Scientist: A valine sits between two glutamates near the end of our target, a hydrophobic side chain in acidic company. The protein is an antitoxin Xre/MbcA/ParS-like toxin-binding domain-containing protein from Kocuria, possibly just one domain of it.

The target sequence is: MATGHTSSMDTEAIKQERVQVVLARAREIWPNETAEEWMHGSNNVLEGARPIDLVRRGRTDEVLAALEVERA

The starting minibinder, 87 residues long, is: GEEEEEEEEEERRRGKRFVRKAIRLAFRLIRSSPGASREARREAFEKVFEFIRKYREEKKVEDIEEKILGVLFLVANFIKEIYEILR

Modelled complex:
Amino acid sequence: MATGHTSSMDTEAIKQERVQVVLARAREIWPNETAEEWMHGSNNVLEGARPIDLVRRGRTDEVLAALEVERA
Amino acid sequence: GEEEEEEEEEERRRGKRFVRKAIRLAFRLIRSSPGASREARREAFEKVFEFIRKYREEKKVEDIEEKILGVLFLVANFIKEIYEILR
Repeated sequence: MATGHTSSMDTEAIKQERVQVVLARAREIWPNETAEEWMHGSNNVLEGARPIDLVRRGRTDEVLAALEVERA
Repeated sequence: GEEEEEEEEEERRRGKRFVRKAIRLAFRLIRSSPGASREARREAFEKVFEFIRKYREEKKVEDIEEKILGVLFLVANFIKEIYEILR
């Protein structure tokens, strides 16, 4: 039996809310277009994963930390 | 002149790469600690944010040698703290 808490069980609305939270933080650094590009690009701090994929899976804290590295 | 500015920029890039590697290692430690409690993981992520804030302060240090030593100390202490939290 699959667990009810996996990211594949989250509704699309929940996943989109997480994405919007991260995008709001990214827009503090960059224009909308650049923030979107960052969300979809492979990221070295995330070991090559795309921020958007990890956020949708619920690993938002890792993505926010990676975003803070961009500010540094 | 131009050579001094290039050397300073190179040192900044080296420091940033070193910090990125430390954060990647911390993420791997957090993910690979199956016995770690939810509270321990939360505390570890708080240390990551704290580490980044401390690094921003070290970037402001004018003396390049003092800055390098400060960053090395921060990274070493950070990895130790993560390891101890996740034990």

What kind of evidence do we have?

Colleague: Every structure and outcome here is computed, and nothing is measured in a lab. The starting design has no reliably predicted position on the target.

Scientist: What does R24W do, in the binder's first helix?

Colleague: It is computed to be unfavorable against the start. A flexible, positive side chain becomes a bulky aromatic one, but neither design docks convincingly, so contacts cannot explain the difference.

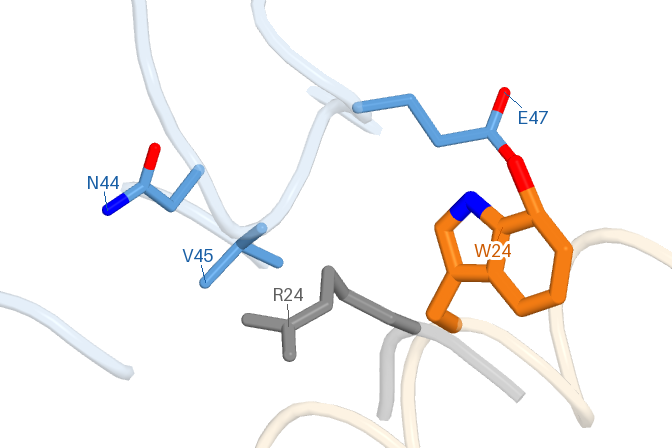
R24W near target N44, V45 and E47, with the old side chain gray, the new one orange and target residues blue. The close-ups each come from a single predicted structure, whose polar contacts are dashed; the discussion ignores those that don't recur across predictions.

Scientist: And R31M, further along that helix?

Colleague: That is also computed to be unfavorable. Methionine keeps much of arginine's length and drops its charge. The binder's placement remains uncertain, and we keep the starting design.

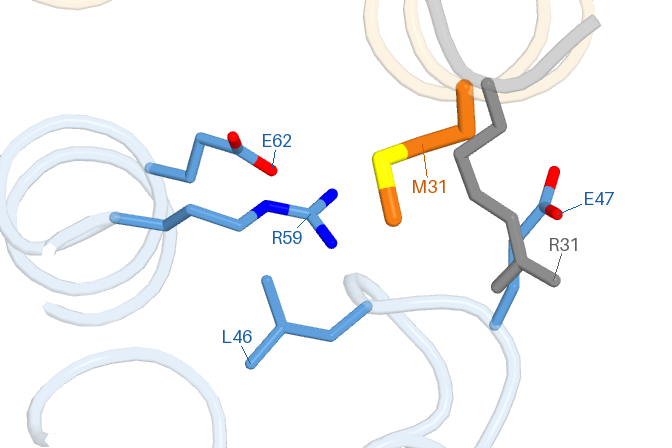
R31M with target L46, E47, R59 and E62, the old binder laid onto the new pose.

Scientist: What about R56Y, in the second helix?

Colleague: Compared with the start, tyrosine is computed to be unfavorable. It trades a charge for an aromatic ring, with no dependable interface from which to read a reason.

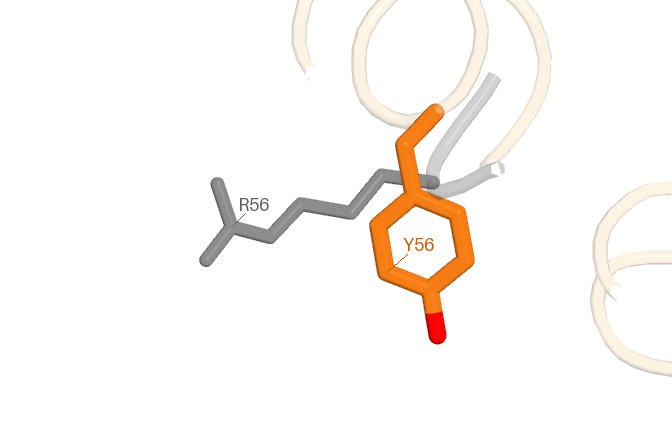
R56Y, the old binder laid onto the new pose, with no target residue close enough to draw.

Scientist: Suppose we combine I23P and R24S in the first helix with F45N and F49V in the second.

Colleague: The combination is computed to be unfavorable. Proline tends to disrupt helices, and replacing two phenylalanines removes hydrophobic surface. Either could matter, but the docking is unresolved and no single mutation can take the blame.

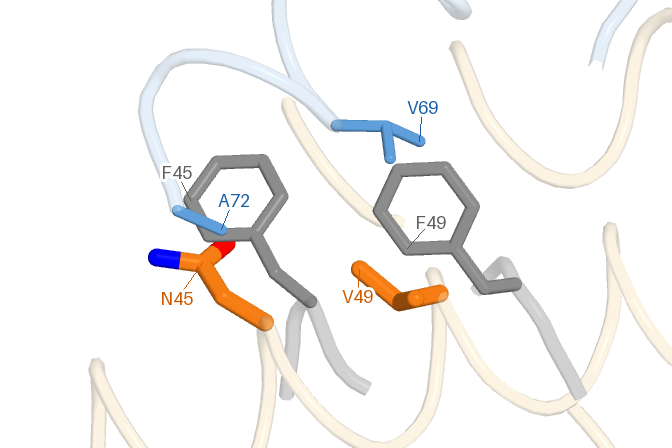
F49V and F45N with target V69 and A72, the old binder laid onto the new pose.

Scientist: How about F27Y in the first helix, with F45N, I52V and R56W in the second?

Colleague: Together they are computed to be unfavorable. Two positions become more polar, one shrinks and one gains a large ring, again without trustworthy contacts to interpret. The start remains the best design so far.

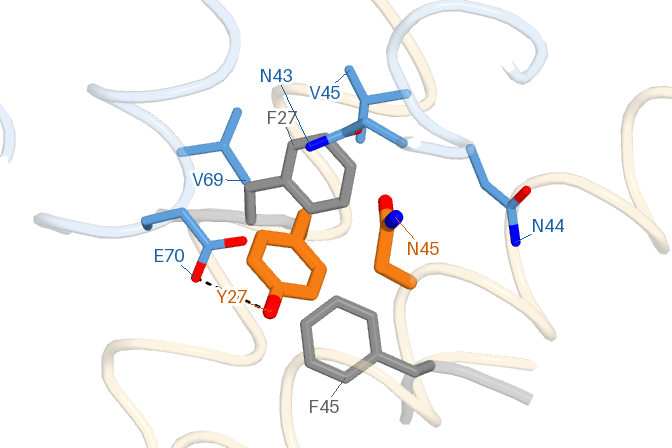
F27Y and F45N with target N43, N44, V45, V69 and E70, the old binder laid onto the new pose.

Scientist: What happens with F45M alone?

Colleague: It is computed to be favorable. The binder now has a well-defined predicted position, with its M45 resting against target D61. Methionine is hydrophobic like phenylalanine but slimmer and more flexible, so it may fit beside the target helix more easily than a rigid ring. We carry M45 forward.

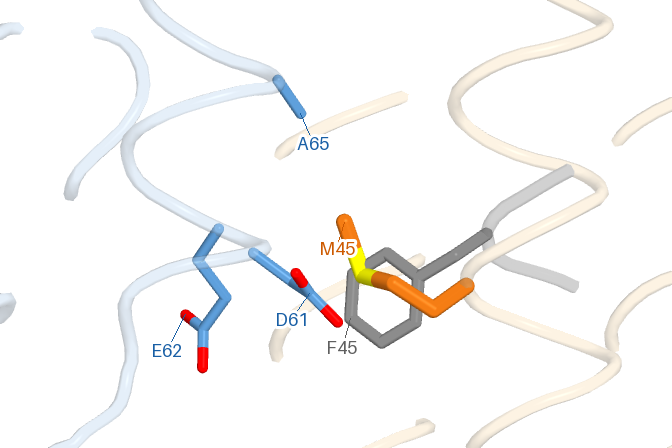
F45M with target D61, E62 and A65.

Scientist: On that background, what does F27L do?

Colleague: Leucine there is computed to be favorable, and it stays. Binder F27 lies against target V45, E62 and A65, whereas L27 touches only E62. Elsewhere, though, binder R20 and I23 gain contact with target V69, the valine you mention, and binder K16 forms a hydrogen bond to the backbone of target A72. My inference is that the smaller side chain lets the rest of the first helix settle onto the target.

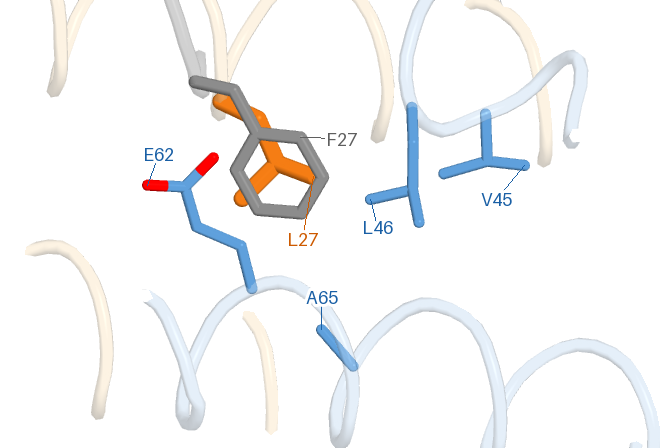
F27L with target V45, L46, E62 and A65.

Scientist: And R20K, in the same helix?

Colleague: That mutation is computed to be strongly favorable. Both side chains lie against target V45 and V69, but lysine adds a salt bridge to target E70. Binder I23 also picks up target V45, although binder K16 loses its hydrogen bond to target A72. Lysine seems to suit this mixed surface, its hydrocarbon stem covering the valines while its charged tip meets the glutamate. The best design so far now has M45, L27 and K20.

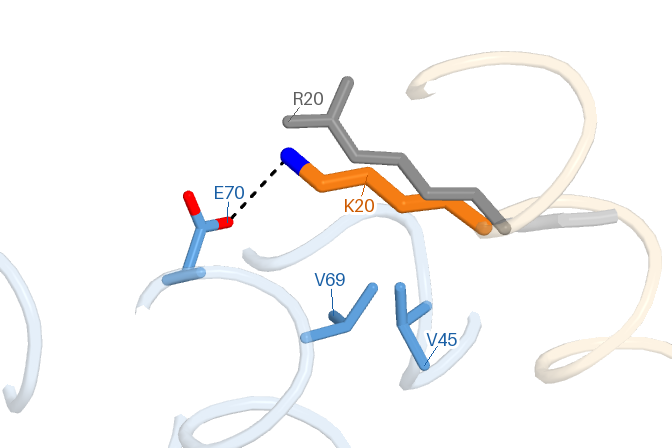
R20K with target V45, V69 and E70.

Scientist: What about V19L, next door?

Colleague: It is computed to be unfavorable, so valine stays. Binder V19 only grazes target V69, while leucine makes fuller contact. Binder I52 also gains contact with target V69, and binder R56 with target R71. That last pairing brings two positive side chains together, which might cost something, but the contacts give no clear explanation.

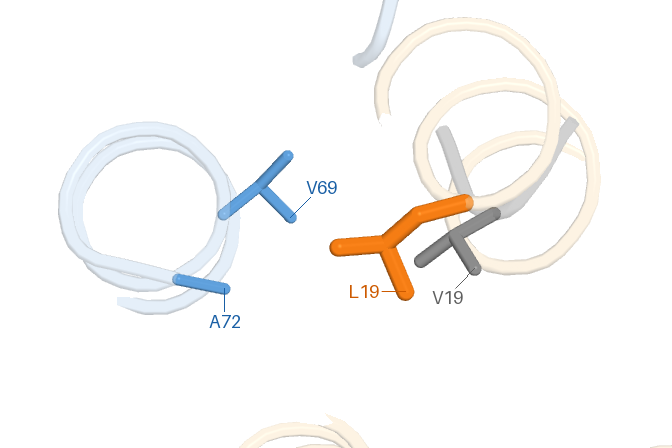
V19L with target V69 and A72.

Scientist: How does Y83K fare, in the third helix?

Colleague: It is computed to be about neutral and is not kept. Neither tyrosine nor lysine has a lasting contact with the target, which fits the lack of effect.

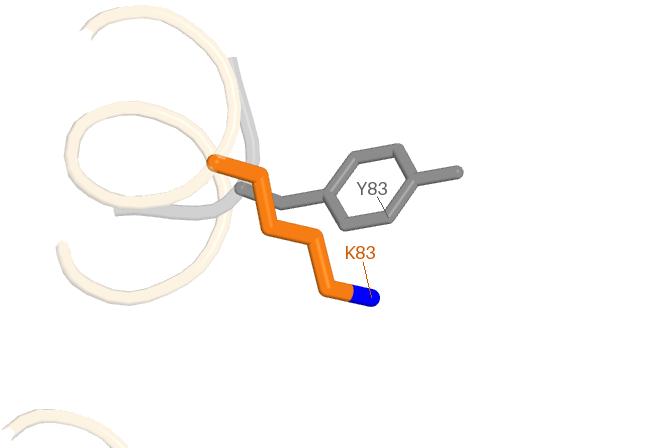
Y83K, with no target residue close enough to draw.

Scientist: Take K16R and L27F in the first helix, together with M45V and F49K in the second.

Colleague: That set is computed to be strongly unfavorable, and we leave it behind. In the best design so far, binder K16 touches target E70 and hydrogen bonds to its backbone. Binder L27 meets target E62, binder M45 meets target D61, and binder F49 covers target L64, A65 and E68. After the mutations, the binder has no reliable placement. Putting a charge where a ring covers leucine and alanine is a plausible cause, but all four interface positions change at once.

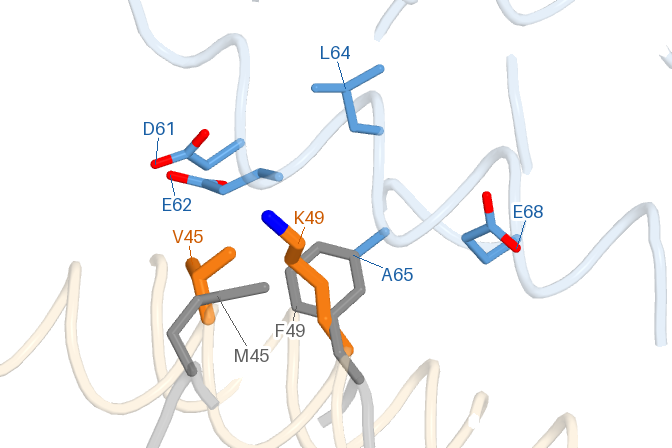
F49K and M45V with target D61, E62, L64, A65 and E68.

Scientist: What does E46R do in the second helix?

Colleague: The charge reversal is computed to be essentially neutral. Neither side chain engages the target consistently. Binder R31 gains a contact with target R59, without evident benefit, and we retain E46.

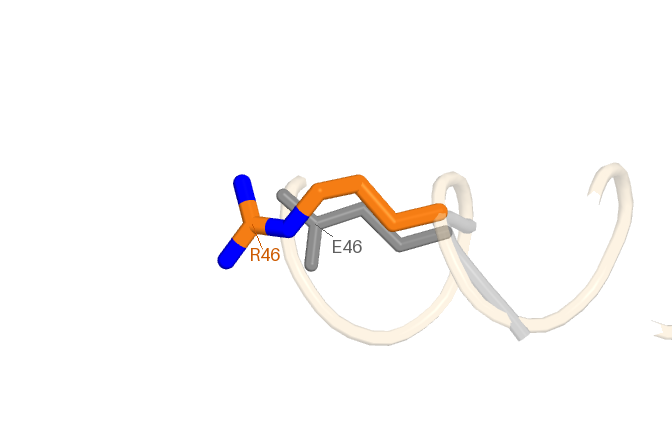
E46R, with no target residue close enough to draw.

Scientist: And D63E, in the binder's loop between the second and third helices?

Colleague: It is computed to be strongly unfavorable, so aspartate stays. Neither residue holds a contact with the target. Binder R31 again gains contact with target R59, but that also happens in the neutral E46R design, so the contacts do not explain this result. The extra methylene might disturb the loop's shape, though that is only a guess.

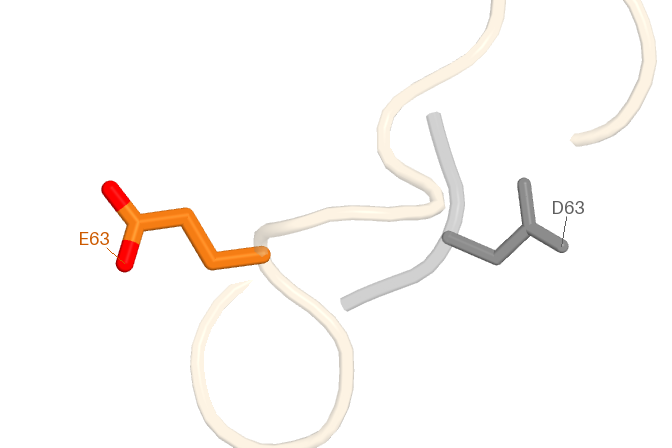
D63E, the old binder laid onto the new pose, with no target residue close enough to draw.

Scientist: Back in the first helix, what about L27K?

Colleague: Lysine at this position is computed to be strongly unfavorable. Binder L27 rests against target E62, and with lysine the binder no longer docks convincingly. A nearby glutamate might suggest a salt bridge, but glutamate also has a hydrocarbon stem to pack against. The position probably needs that nonpolar fit, and partly burying a charge is costly. We keep leucine.

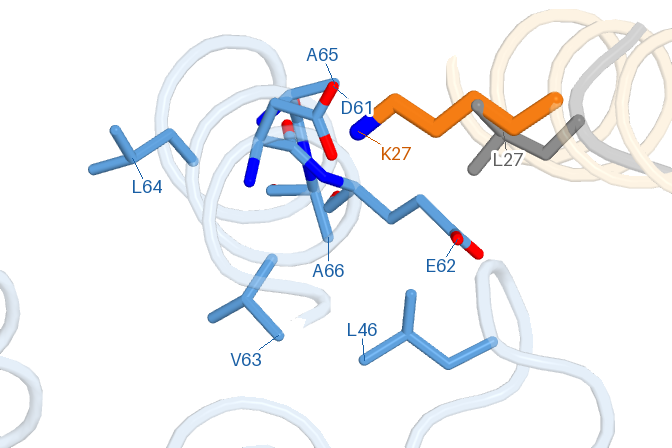
L27K with target L46 and D61 through A66, the variant laid onto the earlier design's pose.

Scientist: What of I23V in the first helix, R56E in the second, and V71I and A76K in the third?

Colleague: As a group they are computed to be favorable, and all four carry forward. Binder V23 keeps isoleucine's contacts with target V45 and V69. Binder R56 has a salt bridge to target E68 but sits near the positive target R71. E56 gives up both, touching target A72 and lying near the like charge of target E68. Binder positions 71 and 76 have no stable contact before or after. Meanwhile, binder K16 regains its hydrogen bond to the backbone of target A72, and binder I52 reaches target V69. A closer fit around the target's end may be responsible, but no one mutation can be credited.

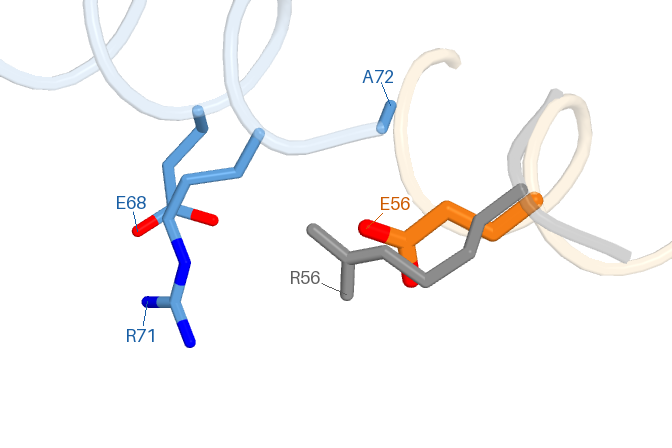
R56E with target E68, R71 and A72.

Scientist: How does I52F do, in the second helix?

Colleague: Against the best design so far, it is computed to be strongly unfavorable. Binder I52 fits against target A65, E68 and V69, while phenylalanine keeps only the latter two. Binder K20 and R24 gain contact with target N44, including a hydrogen bond from R24. However, the salt bridges from binder K20 to target E70 and binder R31 to target E47 disappear, as does binder V23's contact with target V45. The larger ring appears to shift the binder, disturbing even the neighboring helix. Isoleucine stays.

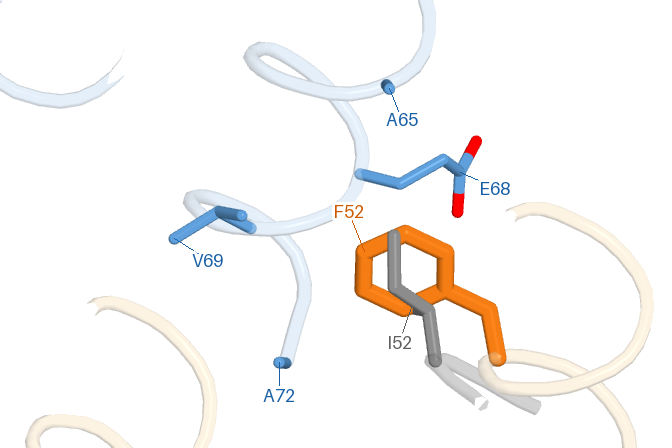
I52F with target A65, E68, V69 and A72.

Scientist: Which design is best overall?

Colleague: The one combining R20K, I23V, F27L, F45M, R56E, V71I and A76K. Relative to the start, it is computed to be strongly favorable, and its interface is predicted with confidence.

Its sequence is: GEEEEEEEEEERRRGKRFVKKAVRLALRLIRSSPGASREARREAMEKVFEFIRKYEEEKKVEDIEEKILGILFLVKNFIKEIYEILR

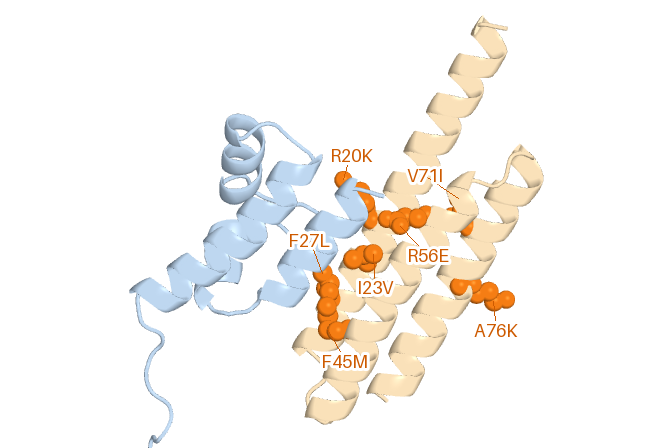
The final complex, with the target pale blue, the binder pale orange and side chains that differ from the start as orange spheres.

Scientist: So what does this target want from a binder?

Colleague: The predictions favor two helices covering target V45 and the helical face around A65 and V69, with polar contacts at the edges. On the binder's first helix, that means lysine at 20 to span the valines and reach target E70, a compact hydrophobic residue at 23, and leucine at 27. On the second, they favor methionine at 45 against target D61 and isoleucine at 52 over target A65 and V69. Binder F49 covers target L64 and A65, though it is never mutated alone.

Around that center, the favored design pairs binder R28 and R31 with target E47 and lays binder R24 across target V45 and E47. Binder K16 and K59 hydrogen bond to the backbone at the target's end, where binder Y55 and E56 touch target A72.

The predictions argue against lysine or phenylalanine at binder position 27, leucine at 19, phenylalanine at 52, and lengthening the loop aspartate at 63. They favor hydrophobic side chains sized to fit the center, with positive groups placed where they can reach the acidic rim.